Biochemist: The target is the CinA C-terminal domain-containing protein from Nitrospirota.

Target sequence: METAELELIRKIHGIFKSKNLRLSLAESCTAGFISSLIVHLPGASDFFDSSVVCYSLISKEKLLGVGKSILKRYGTISEETAKAMAEGVRLRTKTDFALSITGNLGPEPIEDKKTGLVFIAVSFEGGIESKGMIFEGSRDEIKLSASAAALEFLYGVVSVWG

Starting minibinder: SKEERLKALRKKSEKDLGEALAELYALIEAYFDYKDENAGDESDEVKARLAEMMAKIEAAEKKVKDLEEEFRRRFLEIKQ

A model of the two together, with the target as the first chain:
Amino acid sequence: METAELELIRKIHGIFKSKNLRLSLAESCTAGFISSLIVHLPGASDFFDSSVVCYSLISKEKLLGVGKSILKRYGTISEETAKAMAEGVRLRTKTDFALSITGNLGPEPIEDKKTGLVFIAVSFEGGIESKGMIFEGSRDEIKLSASAAALEFLYGVVSVWG
Amino acid sequence: SKEERLKALRKKSEKDLGEALAELYALIEAYFDYKDENAGDESDEVKARLAEMMAKIEAAEKKVKDLEEEFRRRFLEIKQ
């Protein structure tokens, strides 16, 4: 694991512990990779509650309560679905923050969406933040870049929360 | 206090956004229910109804986005 990734993970551990906050994840395209990064450092049990890997369309509904209408209207790769995933896991786990990620790691388009299109969302009491991004590269490169961006986004949201 | 104002704003945001999202989801559900019930019907009447329902969905989507932006701004104002 590279030094920049370790620093980001340390920052995540630090901010959640110092603010006495708990975290859950909803991962689709990254399939548990972000969760693995978080637990790479010891002490994650102090703040990290759980992660749900909702890889299929049906699992998003069954595991996280993402509505059928949302999936029909926006597809699995959308800002709206990322938001619903994050809120779904946060409410089910009763955590303070939840981070979600859904996207197309390629190589082929999915739902007529570009390869590398990724949406992330962070759900918390009274709000939700989300971001759409397009990453370049192989499946592995897109997964790594998107995972780092998701953790950076999470850190930024929690840093200004109050 | 700042903390009390933020807490009140979070509660209001959750209520207002929740109501707007519920309205949006109900409109989307109605749209697809109507579309499924009329599958294969290419009449101008069905097409016009679908367009009307989609316009309501789009208005509700805008309302959700506008509320998200307004609450984000208000959170930042209190924190400054």

Structural biologist: Every structure and every effect on binding here is a computed prediction, not a measurement.

Biochemist: What does E68K do in the binder's second helix?

Structural biologist: It is predicted to be very harmful. Glu68 forms a salt bridge with the target's Lys83, whereas lysine puts positive charge beside positive charge. Repulsion probably explains the loss, and the binder's Arg10 and Ser13 also give up contacts.

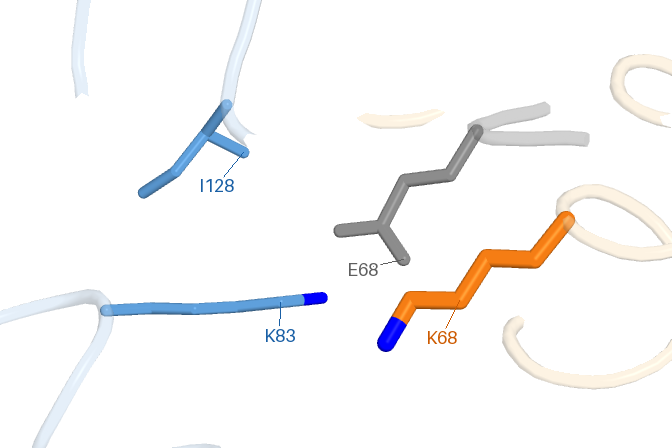
E68K is shown near the target's Lys83 and Ile128, with the old side chain gray, the new one orange and target residues blue. Dashes in these pictures mark polar contacts in a single prediction; the text counts only contacts that most of the models share.

Biochemist: And E61Q, in the same helix?

Structural biologist: That variant is expected to be a much weaker binder. Glu61 makes a salt bridge to the target's Arg73 and hydrogen-bonds to and rests against its Tyr74. With glutamine, no reliable complex emerges. The shape is similar, so the charge seems to matter.

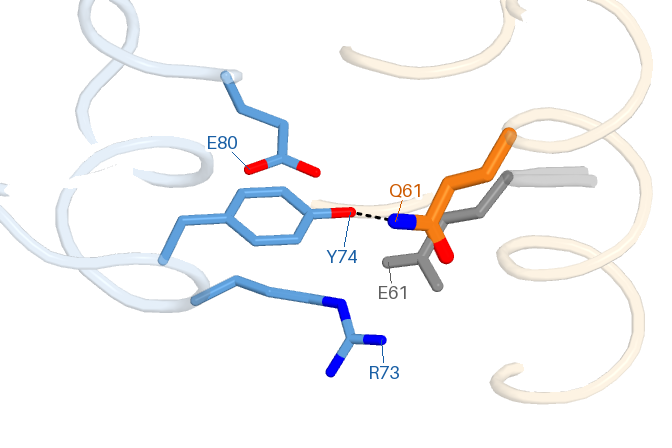
E61Q is shown with the target's Arg73, Tyr74 and Glu80.

Biochemist: What about A30E in the first helix?

Structural biologist: It is predicted to be harmless, without being helpful. Neither side chain keeps in contact with the target, and we stay with the starting design.

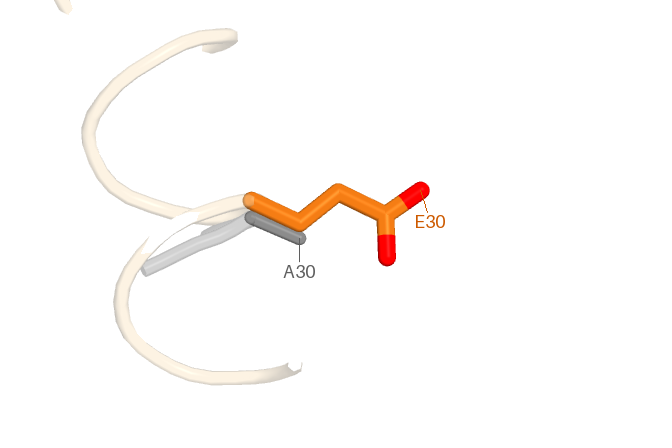
A30E is shown with no target residue close enough to draw.

Biochemist: How does L24Y fare?

Structural biologist: It gives a far poorer predicted binder. Leu24 only grazes the target's Tyr74, yet with tyrosine the binder's placement becomes uncertain. The larger ring may not fit there.

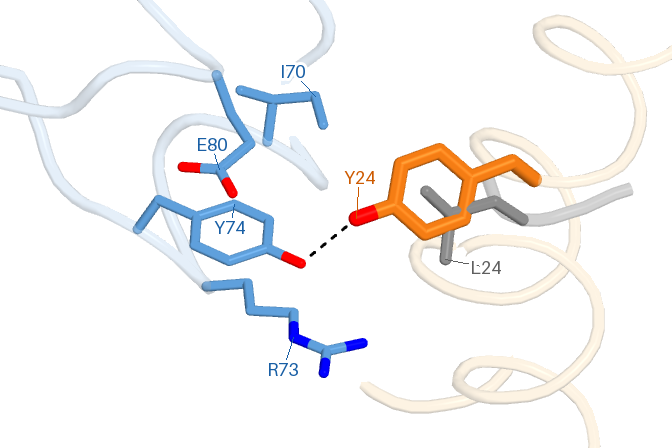
L24Y is shown with the target's Ile70, Arg73, Tyr74 and Glu80.

Biochemist: What happens with E29H?

Structural biologist: Predicted binding is about the same. Glutamate and histidine both just brush the target's Ser69, so the acid seems dispensable. The mutation is not kept.

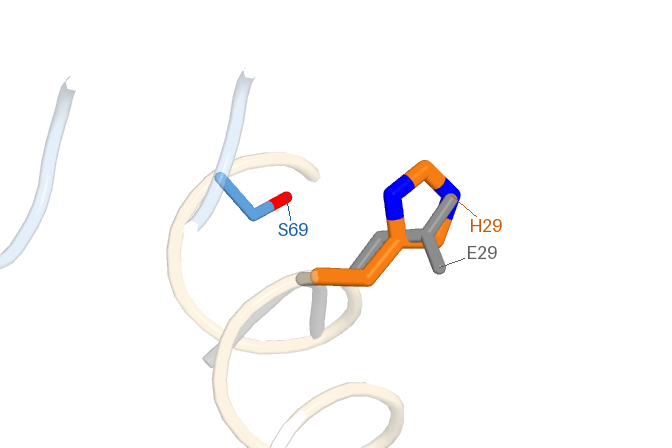
E29H is shown beside the target's Ser69.

Biochemist: And E14N together with I28Q?

Structural biologist: The pair is predicted to be very harmful. Glu14 lightly touches the target's Arg90, Glu125 and Gly126, while Ile28 lies against its Ser69, Arg73 and Tyr74. The variant has no dependable docking arrangement. Making a hydrophobic contact polar could be costly, but either mutation might be responsible.

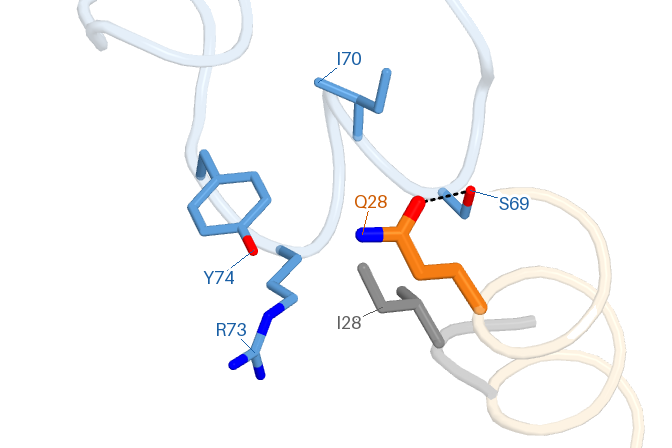
I28Q is shown with the target's Ser69, Ile70, Arg73 and Tyr74.

Biochemist: What about L6M with I28L?

Structural biologist: This is a better predicted binder and becomes the best design so far. Position 6 stays clear of the target. Leu28 keeps only the Arg73 contact, while the binder's Phe32 now reaches the target's Ser69. Leucine may suit the helix or the local fit better, though I can't divide the credit between the mutations.

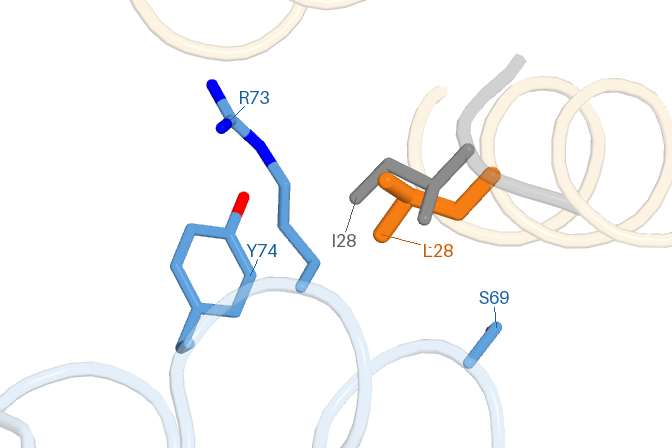
I28L is shown with the target's Ser69, Arg73 and Tyr74.

Biochemist: On that background, what does E42D do?

Structural biologist: It is predicted to be neutral and is left behind. This binder loop position makes no lasting target contact with either acid.

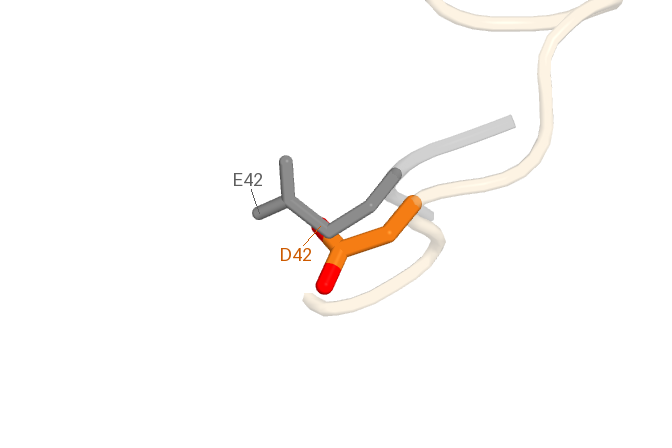
E42D is shown with no target residue within drawing range.

Biochemist: How about R10F with E29Y?

Structural biologist: Expect a much weaker binder. Arg10 leans on the target's Trp161 and Glu29 skims its Ser69, but with both aromatics the complex is no longer reliably predicted. Since position 29 tolerates histidine, I suspect losing arginine, although tyrosine could also be at fault.

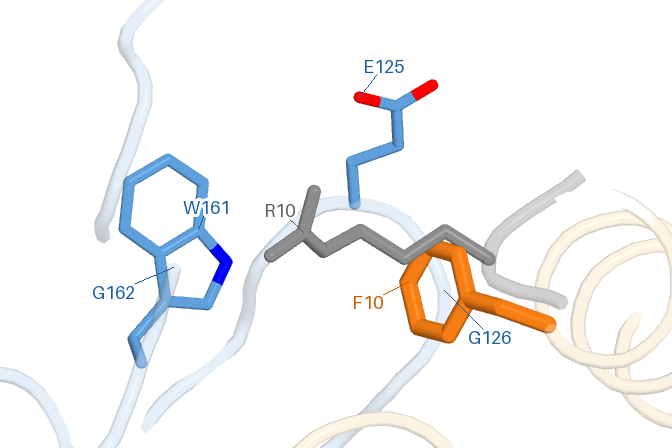
R10F, laid onto the earlier design's pose, is shown with the target's Glu125, Gly126, Trp161 and Gly162.

Biochemist: And A8K, early in the first helix?

Structural biologist: It is predicted to be helpful, giving a new best design so far. Neither alanine nor lysine engages the target, so the effect appears indirect. The binder's Phe71 gains contact with the target's Phe124 and Gly126, and its Phe75 with Trp161, while its Lys65 loses a salt bridge to Glu79. The contacts don't reveal how lysine causes this.

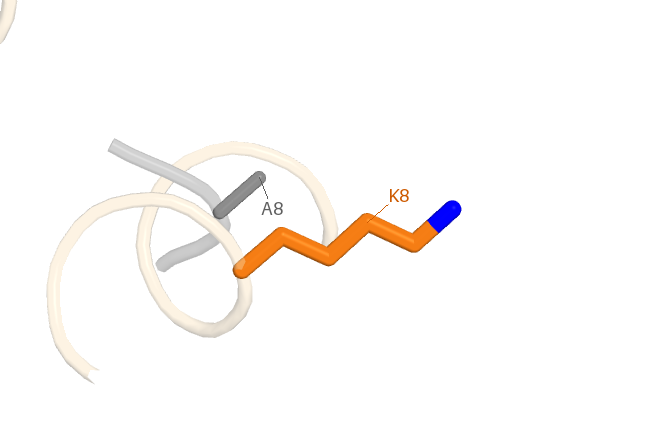
A8K is shown with no target residue near enough to draw.

Biochemist: What comes of E29A with E70D?

Structural biologist: The result is a poorer predicted binder, so neither is kept. Position 29 still just brushes the target's Ser69, and position 70 remains out of contact. The binder's Lys65 regains its salt bridge, but its Arg10, Ser13 and Glu14 lose contacts with the target's Glu125, Gly126 and Arg90, respectively. Those losses may explain the decline, but I can't assign them to either mutation.

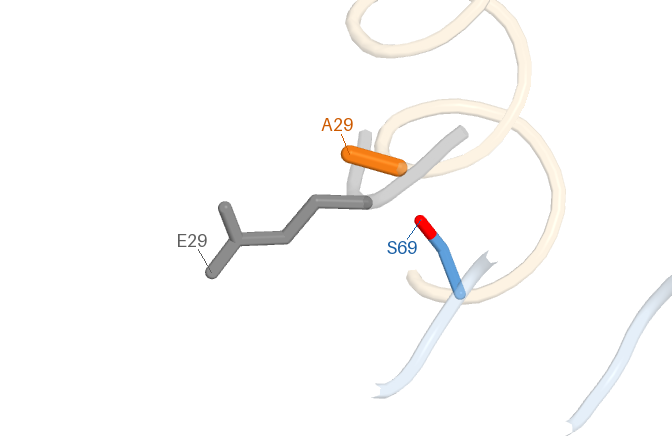
E29A is shown beside the target's Ser69.

Biochemist: What does L17R do in the first helix?

Structural biologist: It is expected to make a much stronger binder, now the best design so far. Leu17 hardly reaches the target's Gly126, whereas arginine forms a salt bridge with its Glu87 and lies against its Ile128. The binder's Arg72 also gains a hydrogen bond to the Ile128 backbone and contact with Glu129. Arginine's long stem and charged tip seem to suit this mixed surface, even though the binder's Glu14 now sits near the similarly charged Glu87.

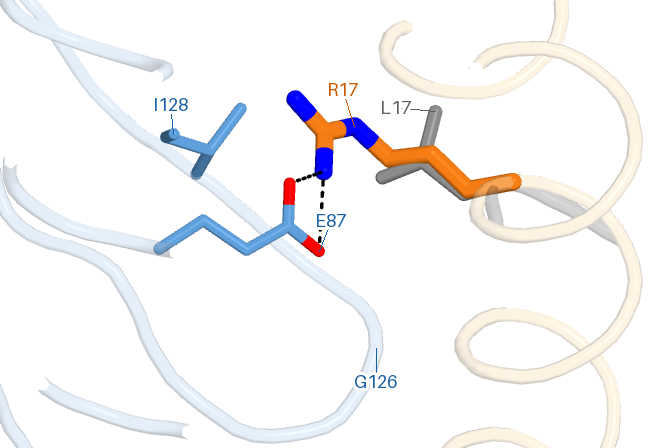
L17R is shown with the target's Glu87, Gly126 and Ile128.

Biochemist: And E58L in the second helix?

Structural biologist: That is predicted to be very harmful. Glu58 makes only glancing contact with the target's Arg73, yet leucine leaves the binder without a convincing placement. Negative charge near that arginine may matter more than the slight contact suggests.

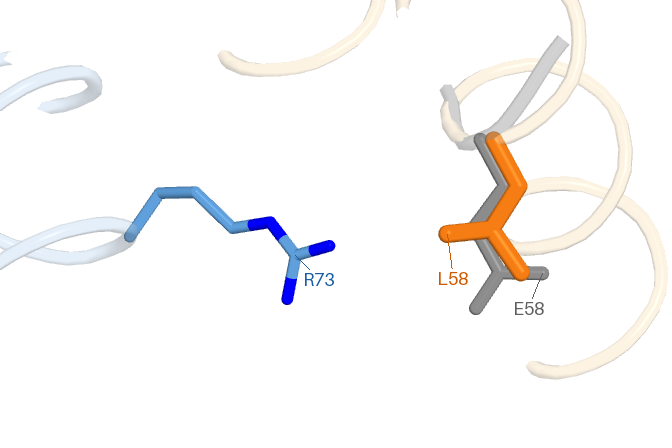
E58L, laid onto the earlier design's pose, is shown with the target's Arg73.

Biochemist: What about F75Y?

Structural biologist: It is predicted to be harmless, with no clear gain, and isn't adopted. Both rings rest against the target's Trp161. Tyrosine adds hydrogen bonds to the backbone of Val160 and Trp161, but the binder's Leu76 loses its Trp161 contact, perhaps cancelling the benefit.

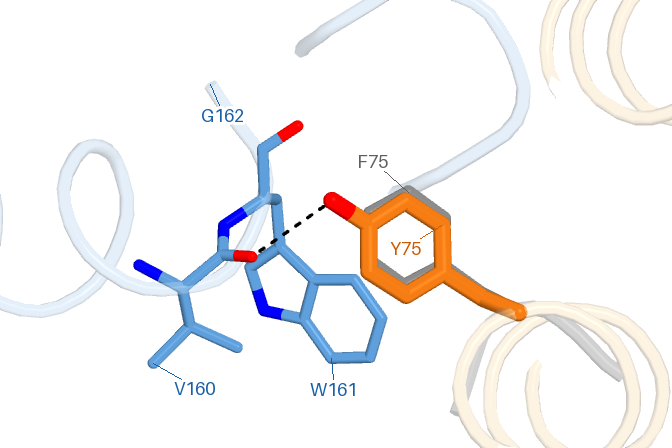
F75Y is shown with the target's Val160, Trp161 and Gly162.

Biochemist: And L76Y, next door?

Structural biologist: Expected binding hardly changes, so leucine stays. Leu76 touches the target's Trp161, while tyrosine only grazes its Val160, and the binder's Arg72 loses some contact with the target's Glu129. These contacts appear expendable.

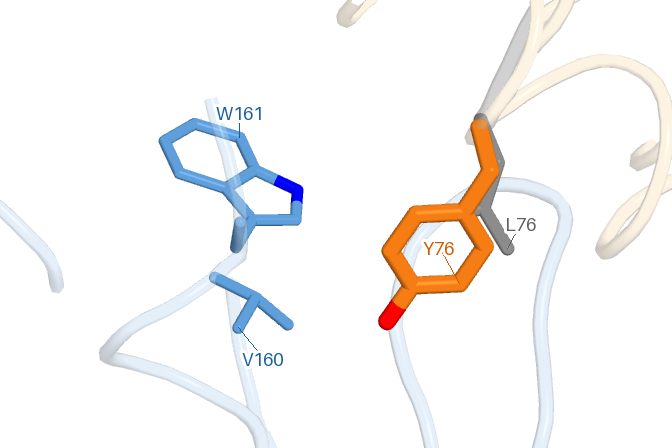
L76Y is shown with the target's Val160 and Trp161.

Biochemist: How does Y25H compare?

Structural biologist: It is an equally good predicted binder, near enough, and isn't kept. Both rings sit against the target's Ile70, so the smaller one apparently suffices.

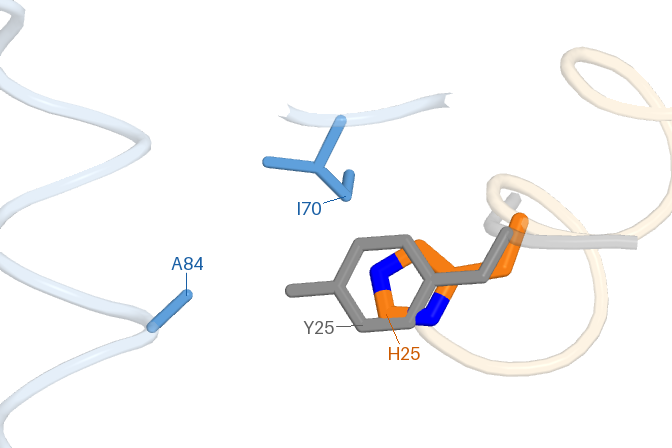
Y25H is shown with the target's Ile70 and Ala84.

Biochemist: What happens with K11E?

Structural biologist: The mutation is predicted to be neutral and isn't carried forward. Lys11 skims the target's Glu125, and glutamate puts a matching negative charge nearby. Any repulsion seems small at this edge of the interface.

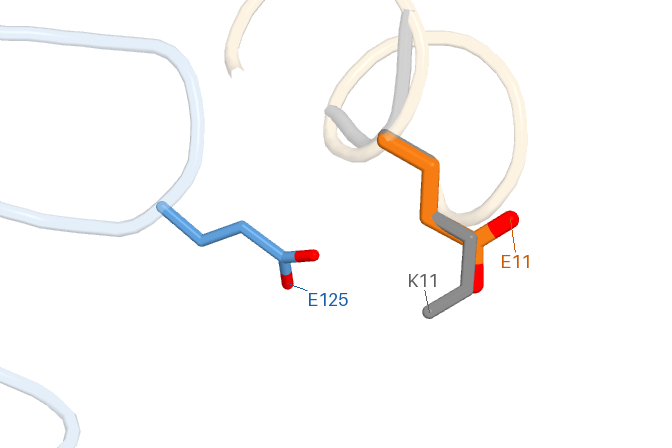
K11E is shown beside the target's Glu125.

Biochemist: Which design is best overall?

Structural biologist: The one carrying L6M, A8K, L17R and I28L. It is expected to be a much stronger binder than the start, and its interface is confidently predicted.

Final sequence: SKEERMKKLRKKSEKDRGEALAELYALLEAYFDYKDENAGDESDEVKARLAEMMAKIEAAEKKVKDLEEEFRRRFLEIKQ

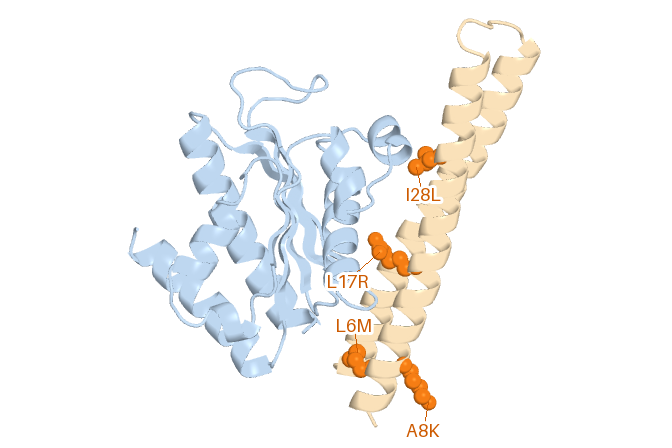
The final complex is shown with the target pale blue, the binder pale orange and side chains that differ from the start as orange spheres.

Biochemist: So what does this target want from a binder?

Structural biologist: The predictions favor complementary charges along its helices: binder Glu61 against target Arg73 and Tyr74, Glu68 against Lys83, and Arg17 against Glu87 and Ile128. They also favor keeping Glu58 near Arg73. Binder Asp36, Glu14 and Arg72 form salt bridges with target Lys72, Arg90 and Glu129, respectively, though none is tested alone.

Around those charges, the favored design offers nonpolar surfaces. Binder Leu28, Phe32 and Met54 surround target Arg73, and a ring at position 25, tyrosine or histidine, meets Ile70. Binder Phe71 and an aromatic at position 75 cover the region around target Trp161, while binder Arg10 and Ser13 hold the Glu125 and Gly126 loop.

The predictions argue against removing the acids at binder positions 58 and 61, reversing the charge at 68, or placing tyrosine at 24. Glutamine at 28 and phenylalanine at 10 are suspect, though each appears only alongside another mutation. Positions 11, 30, 42 and 76 tolerate the substitutions tried, but neither a faint contact nor an absent one guarantees that a position is free to change.